Design review of a nanobody against ubiquitin conjugation factor E4 A

The target was ubiquitin conjugation factor E4 A, or possibly one domain of it: MTNIKHNRSTYFFVINTVKIKTHIIAVQQKENDAVYDDAPDEYLDPITSTLMVDPVMLPSSRQIIDRSTIARHLLSDQTDPFNRNPLRMQDVIPQSELKQEIEQWKMSRHRQQS

The starting nanobody, numbered sequentially like the target: QVQLQESGGGLVQPGGSLRLSCAASGDISIFEIMGWYRQSPGKQRELVATILSSGSTMHVYSVKGRFTISRENAKNAWYLQMNSLKPEDTGVYYCHARESRYSRSWGQGTQVTVSS

Computed backbone of the complex, before any changes:
């Protein structure tokens, strides 16, 4: 049985000197809580309220959500959770511009904090 | 901005149950997402469960089968039924609502302590 590995066992990552004790994994947005508590709401996954890593748009509801969040939902229910219309993982629409915006915001925060 | 108030927290033994309530000061039918989050000592706030306007629910794996989120639009409230409580469930529980991408509300939090 697979735990929610993104939430517990491998969230930490070594990224900067402010929160050294909290980092043990790569791609470190969860590794430094202080970095993301001021994230713009539009960069947050609407379900988890955490910073999105790979934002996608659901075609029928047009909602933007992290790929990991919708992938987990689709294991249980092959629907768009916002309107119950059918949804398959191949139909989600990657949001490359938003992903780049989030990455740029993350980089600017690290410069200011370090 | 709608105000949210949690109730139902307290001290309970392992294996026990609690029911949390979130009362909203306004009509909850406008919310796209209603949820429960918790913050354990020394950790950041994390998702526990959500219910969407469609009625779809999502629970994190660590509480699946033990916790159930529900809502009552007529009472402007939603709930978290917590069964089979474990010490790891100890923390401050916050209710949360999203009307839109740019409009969100949080409650003040209610303490849940699971201890013998």

All structures and binding changes described here were predicted by a computational model rather than measured.

The first round tried R101→F in the binder's CDR3, which was predicted to impair binding severely. The arginine had rested against target E42 and hydrogen-bonded to its backbone. Phenylalanine has neither a positive charge nor a side-chain donor to offer this acidic site, and the model could not place the variant reliably. The starting design remained the baseline.

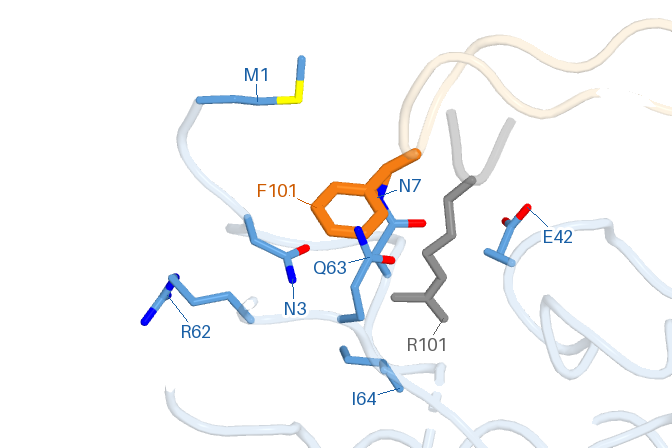
R101→F near target E42, Q63 and I64, with the old side chain gray, the new one orange and target residues blue. Only one of the repeated predictions is pictured each time, with dashes for its possible hydrogen bonds; the discussion ignores those that don't recur across predictions.

S56→I, in CDR2, made no appreciable difference in silico and was not kept. Serine had touched target P81 and hydrogen-bonded to its backbone, whereas isoleucine lay against target P81 and R84. The pose shifted, giving binder S53 a hydrogen bond to the backbone of target F82 but drawing binder M58 away from target H73 and P81. These gains and losses may have canceled.

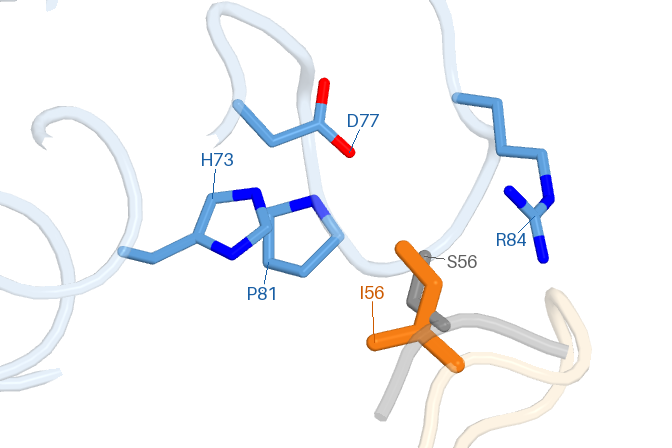
S56→I with target H73, P81 and R84.

Combining S56→D with R104→Y in CDR3 was expected to hurt binding. The aspartate traded serine's contacts with target P81 for a salt bridge to target R84. The tyrosine still touched target D41 but lacked arginine's hydrogen bond to its backbone. As the pose moved, binder framework residue Y37 also lost its hold on target I47 and T48. The salt bridge apparently could not offset these losses, and the pair was dropped.

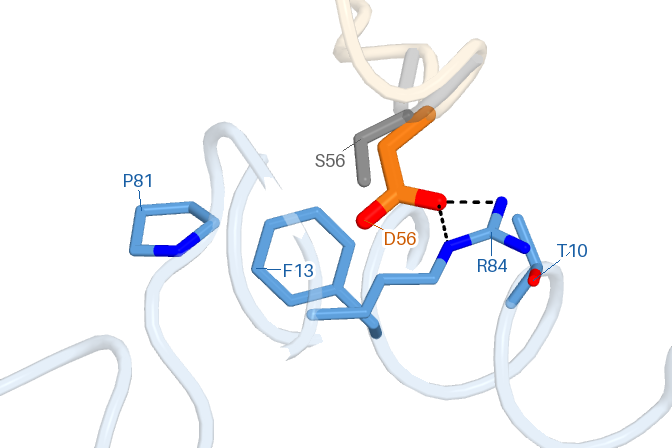
S56→D with target P81 and R84, the old binder overlaid on the new pose.

The calculation disfavored E32→S in CDR1 together with R101→N. Binder E32 had hydrogen-bonded to target Q63, and R101 to the backbone of target E42. Both replacements were shorter and uncharged, so they may have fallen short of those partners, but no dependable pose emerged to show it. Neither was retained.

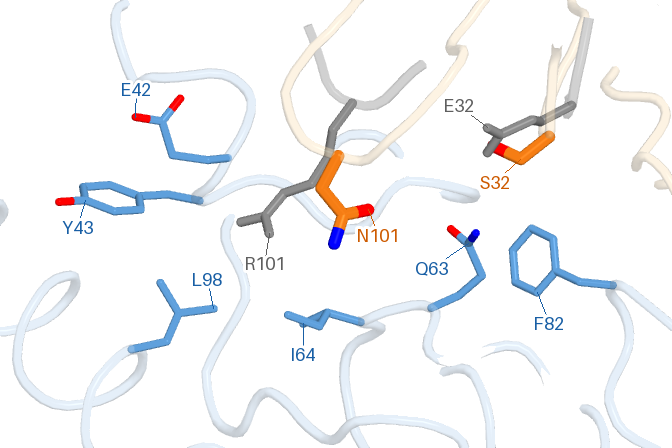
E32→S and R101→N with target E42, Q63, I64 and F82.

Next came S53→N in CDR2, which was predicted to improve binding and became the baseline. Serine had only grazed target F82, and asparagine made no persistent contact at all. Elsewhere, binder framework residue Q44 gained a hydrogen bond to the backbone of target D33. The local contacts did not explain the improvement, which may have come indirectly through the loop's shape.

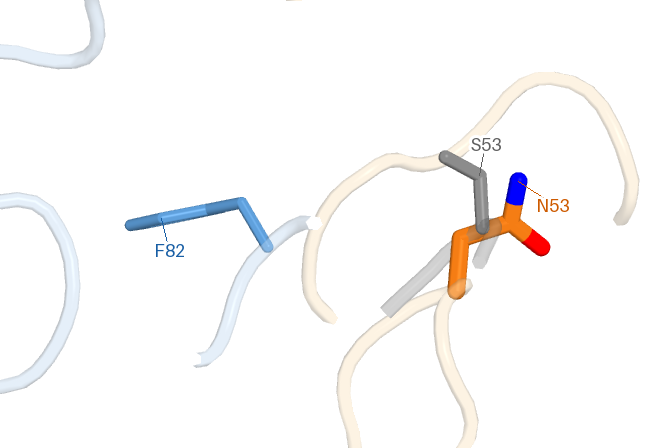
S53→N beside target F82.

L52→I in CDR2, paired with H96→R in CDR3, underperformed the new baseline in silico. Isoleucine covered target I47, P81 and F82 just as leucine had. Arginine formed a salt bridge with target D41, where histidine had merely brushed target S49. However, the pose shifted, binder Y37 let go of target I47 and T48, and binder Q44 lost its bond to target D33. The rearrangement may have cost more than the charge pair returned, and both mutations were discarded.

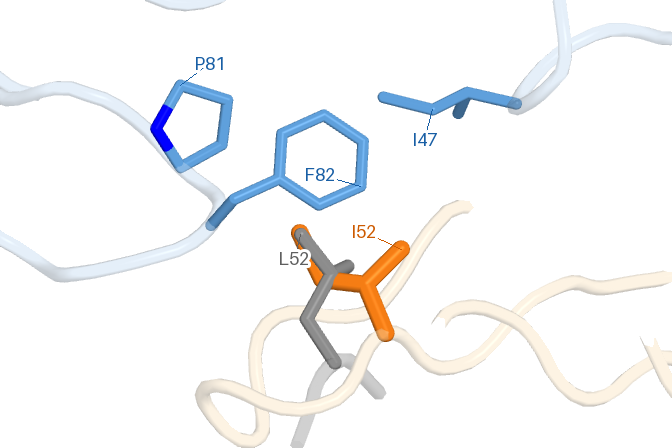
L52→I against target I47, P81 and F82.

A round combining S54→M in CDR2 with R101→E was expected to reduce affinity sharply. Binder S54 had sat against target F82, hydrogen-bonding to the backbone of target P81 and, through its own backbone, to target R84. Methionine added bulk and removed the hydroxyl, while glutamate would have put a negative charge beside target E42. Either could have been responsible, and the predicted complex was too uncertain to tell. The baseline stood.

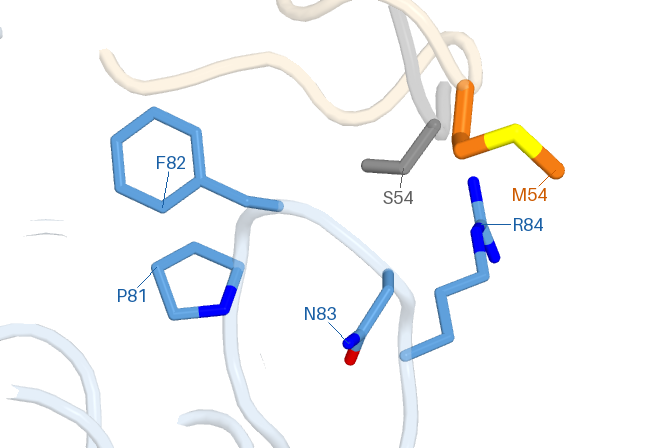
S54→M with target P81, F82, N83 and R84.

The neighboring CDR2 mutations G55→N and S56→G were strongly disfavored by the calculation and set aside. Position 55 kept its backbone hydrogen bond to target R84, but glycine at 56 gave up serine's contacts with target P81 and scarcely reached R84. Binder L47 also lost contact with target T48. Isoleucine had been tolerated at 56 without the hydrogen bond, so lost packing or an altered turn seemed likelier causes than the missing hydroxyl.

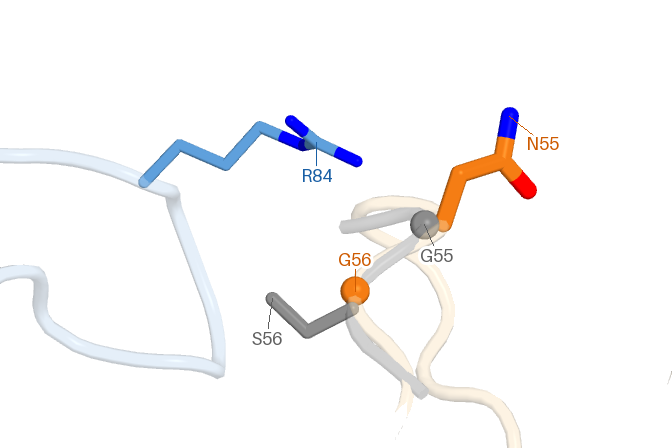
G55→N and S56→G near target R84, the old binder overlaid on the new pose.

L52→F was expected to enhance affinity, and it joined N53 in the baseline. Phenylalanine met the same target residues as leucine, I47, P81 and F82, while binder S54 gained contact with target N83. The broader aromatic ring probably covered this hydrophobic patch more completely, since proline and phenylalanine both make good partners for a flat ring.

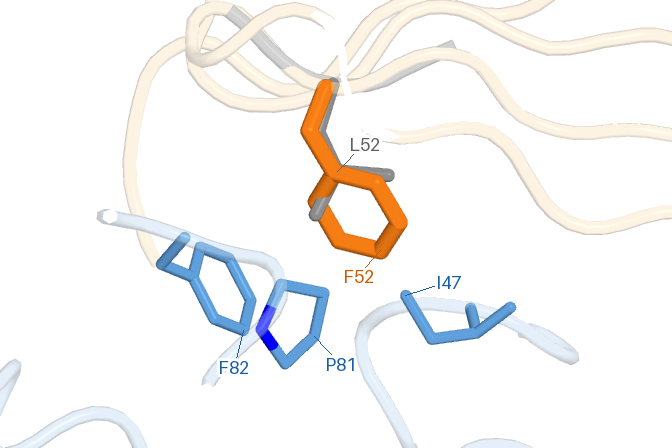
L52→F against target I47, P81 and F82.

Together, M34→L in CDR1 and R98→Y in CDR3 outperformed the baseline in silico, and both were carried forward. Position 34 had no lasting target contact before or after. Tyrosine at 98 kept arginine's contact with target P46 but gave up its hydrogen bond to target Q63. Binder E32 now reached target F82, and binder R101 reached target I64. A ring against proline was a plausible benefit, but so was better internal packing from leucine, and neither mutation was tested alone.

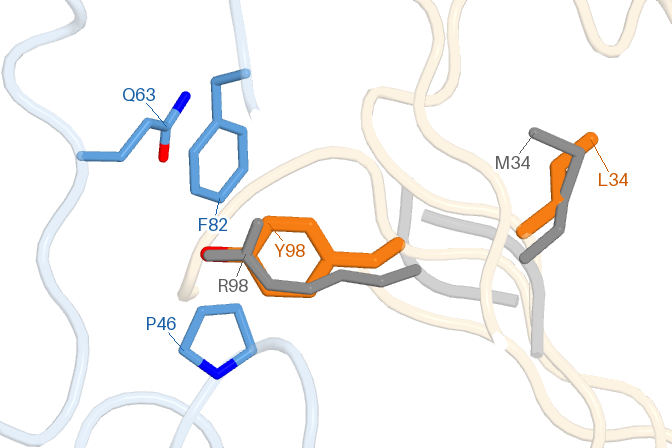
M34→L and R98→Y with target P46, Q63 and F82.

R101→T was predicted to impair binding and was rejected. Arginine had been lying against target E42 and I64 while hydrogen-bonding to the E42 backbone. Threonine, short and neutral, made no sustained contact. Nearby, binder Y102 picked up target D41 and binder R104 moved its packing from D41 to target L44, which apparently did not compensate.

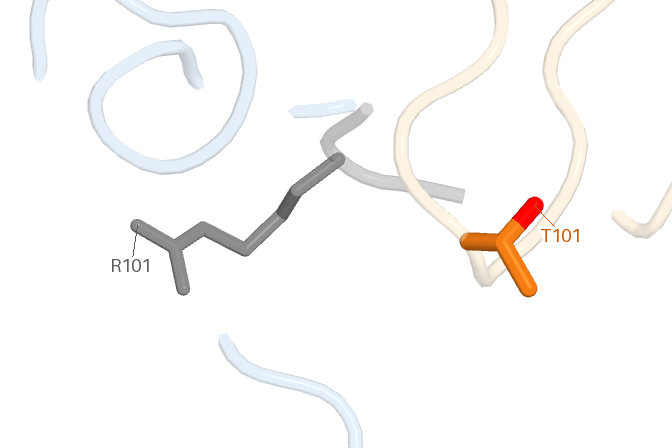
R101→T, the old binder overlaid on the new pose, with no target residue near enough to draw.

With Y102→F in CDR3, predicted binding was essentially unchanged, so tyrosine stayed. Either ring rested against target E42, suggesting that the hydroxyl contributed little. Binder Q44 lost its hydrogen bond to target D33 at no evident cost.

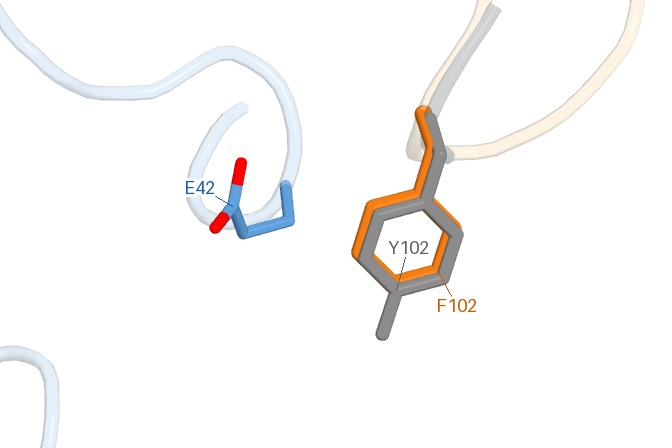
Y102→F beside target E42.

Y102→V was expected to hurt binding and was not adopted. Valine no longer held contact with target E42, and the adjacent binder R101 came away from both E42 and target I64. New contacts from binder I33 and T50 to target I47 did not make up the difference. The ring at 102 therefore probably helped position the arginine as well as touching the target itself.

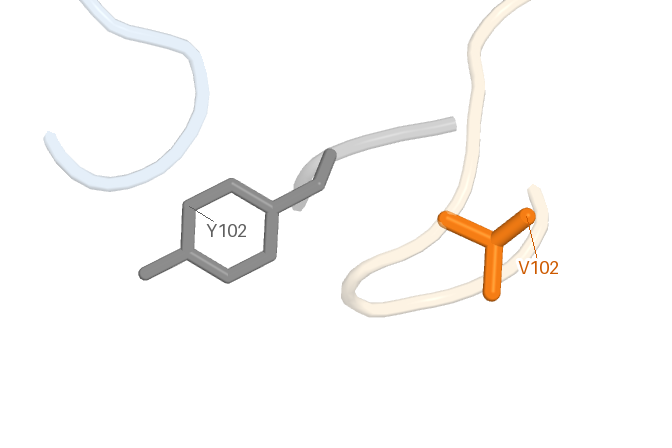
Y102→V, the old binder overlaid on the new pose, with no target residue near enough to draw.

The calculation heavily disfavored R101→L, leaving the baseline as it was. Leucine still lay against target E42 and I64, and its backbone hydrogen-bonded to that of E42. Such similar contacts could not account for so large a loss. The likeliest missing ingredient was arginine's positively charged, hydrogen-bonding tip near the acidic target D41 and E42.

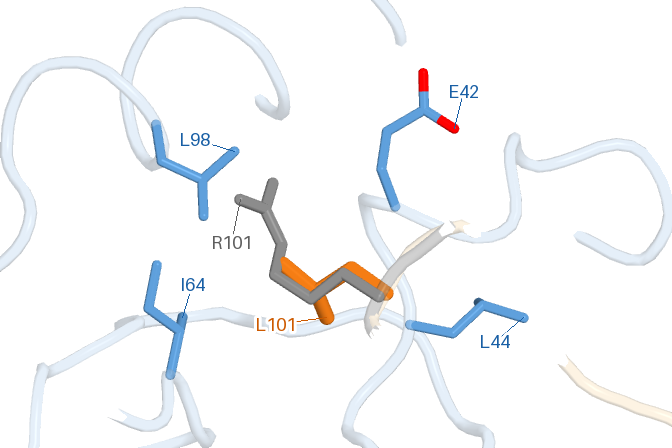
R101→L with target E42, L44 and I64.

F52→G was expected to reduce affinity greatly, and phenylalanine was retained. In place of a ring spanning target I47, P81 and F82, glycine made only glancing contact with P81. Binder I33 also lost target P46, binder M58 lost target I47, and binder S54 lost its hydrogen bond to P81. Position 52 thus appeared to support its neighbors as well as covering the hydrophobic patch.

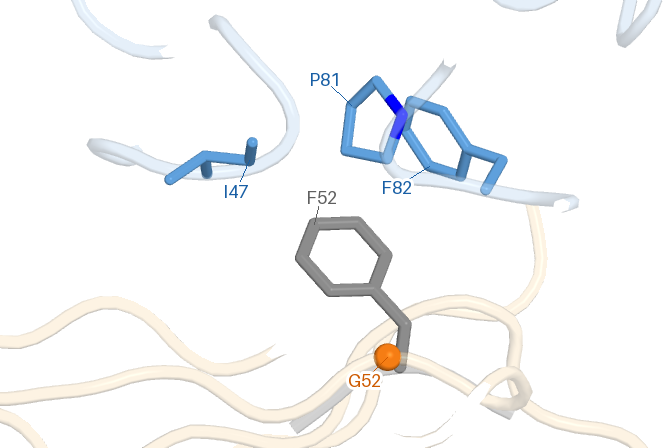
F52→G with target I47, P81 and F82.

R101→F, tried on the current baseline, underperformed by a wide margin in silico and was dropped. Phenylalanine kept none of arginine's contacts with target E42 and I64. Binder R104 also detached from target D41, and binder Y37 from target S49. As with leucine, hydrophobic bulk seemed a poor substitute for a long cationic side chain.

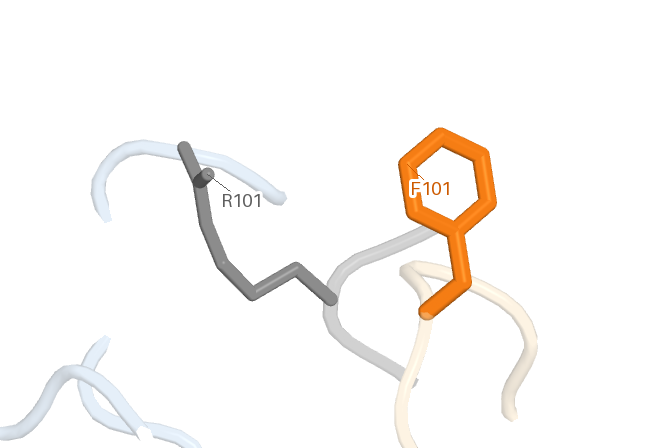
R101→F, the old binder overlaid on the new pose, with no target residue near enough to draw.

Pairing S54→D with R104→N was predicted to impair binding badly, and neither was kept. Binder S54 had engaged target P81, N83 and R84, while binder R104 had hydrogen-bonded to the backbones of target D41 and L44. Aspartate would ordinarily be unable to donate a hydrogen bond to a backbone carbonyl, and asparagine lacked arginine's reach and charge. These explanations stayed tentative because the model settled on no convincing arrangement.

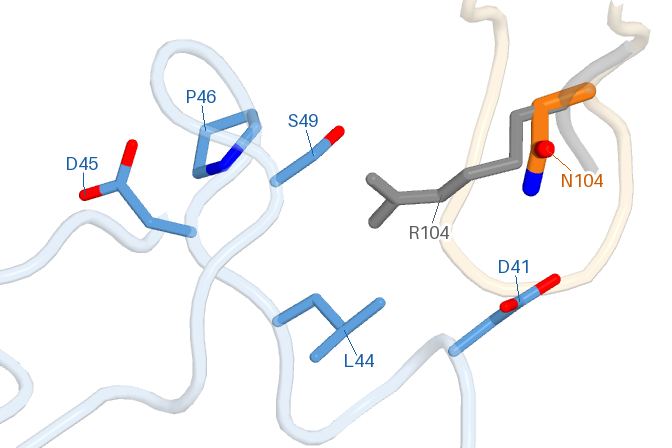
R104→N with target D41, L44 and D45, the variant overlaid on the earlier design's pose.

I33→V in CDR1 with T50→K in CDR2 was expected to hurt binding considerably and was also rejected. Binder I33 had nestled against target P46 and F82, and binder T50 had just skimmed target I47. Valine may have thinned the packing, and lysine may have forced a long, charged side chain against a hydrophobic surface. The variant could not be placed with confidence, and the two effects could not be separated.

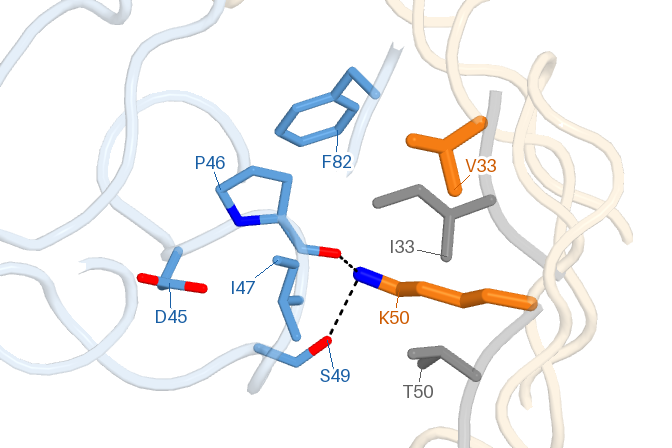
I33→V and T50→K with target P46, I47 and F82.

The best design carried M34→L, L52→F, S53→N and R98→Y. Its interface was modeled with confidence, and it was predicted to bind far better than the starting nanobody.

Its sequence was: QVQLQESGGGLVQPGGSLRLSCAASGDISIFEILGWYRQSPGKQRELVATIFNSGSTMHVYSVKGRFTISRENAKNAWYLQMNSLKPEDTGVYYCHAYESRYSRSWGQGTQVTVSS

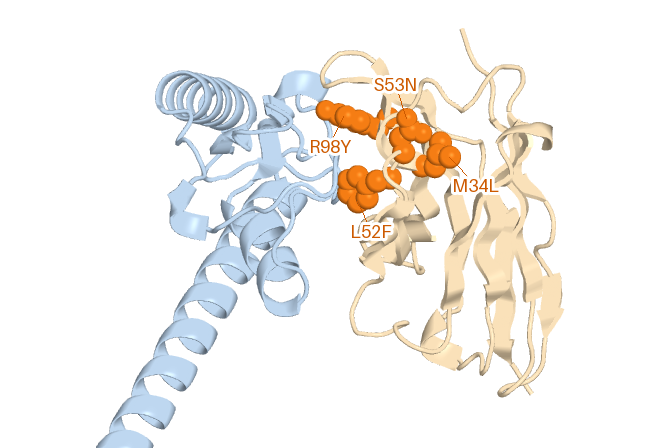
The final complex, with the target pale blue, the binder pale orange and the side chains that differ from the start as orange spheres.

Overall, the predictions favored hydrophobic cover for the target loops bearing P46, I47, P81 and F82. Phenylalanine was the best residue tried at binder position 52, flanked by I33, M58 and Y98, although Y98 was only tested together with L34. Binder Y37 hydrogen-bonded to the backbone of target I47, and S54 and S56 supplied small polar contacts around target P81 and R84, with isoleucine also tolerated at 56. Asparagine was preferred at 53 for reasons the contacts did not reveal.

At the acidic target D41 and E42, the predictions favored arginine at binder position 101 and an aromatic ring, tyrosine or phenylalanine, at 102. Keeping R104 and S54 also looked prudent, though they were only replaced in pairs with other mutations. The changes to avoid were replacing R101, stripping the bulk from 52 or 102, altering G55 and S56 together, and accepting a new salt bridge in a pose that pulled binder Y37 off the target.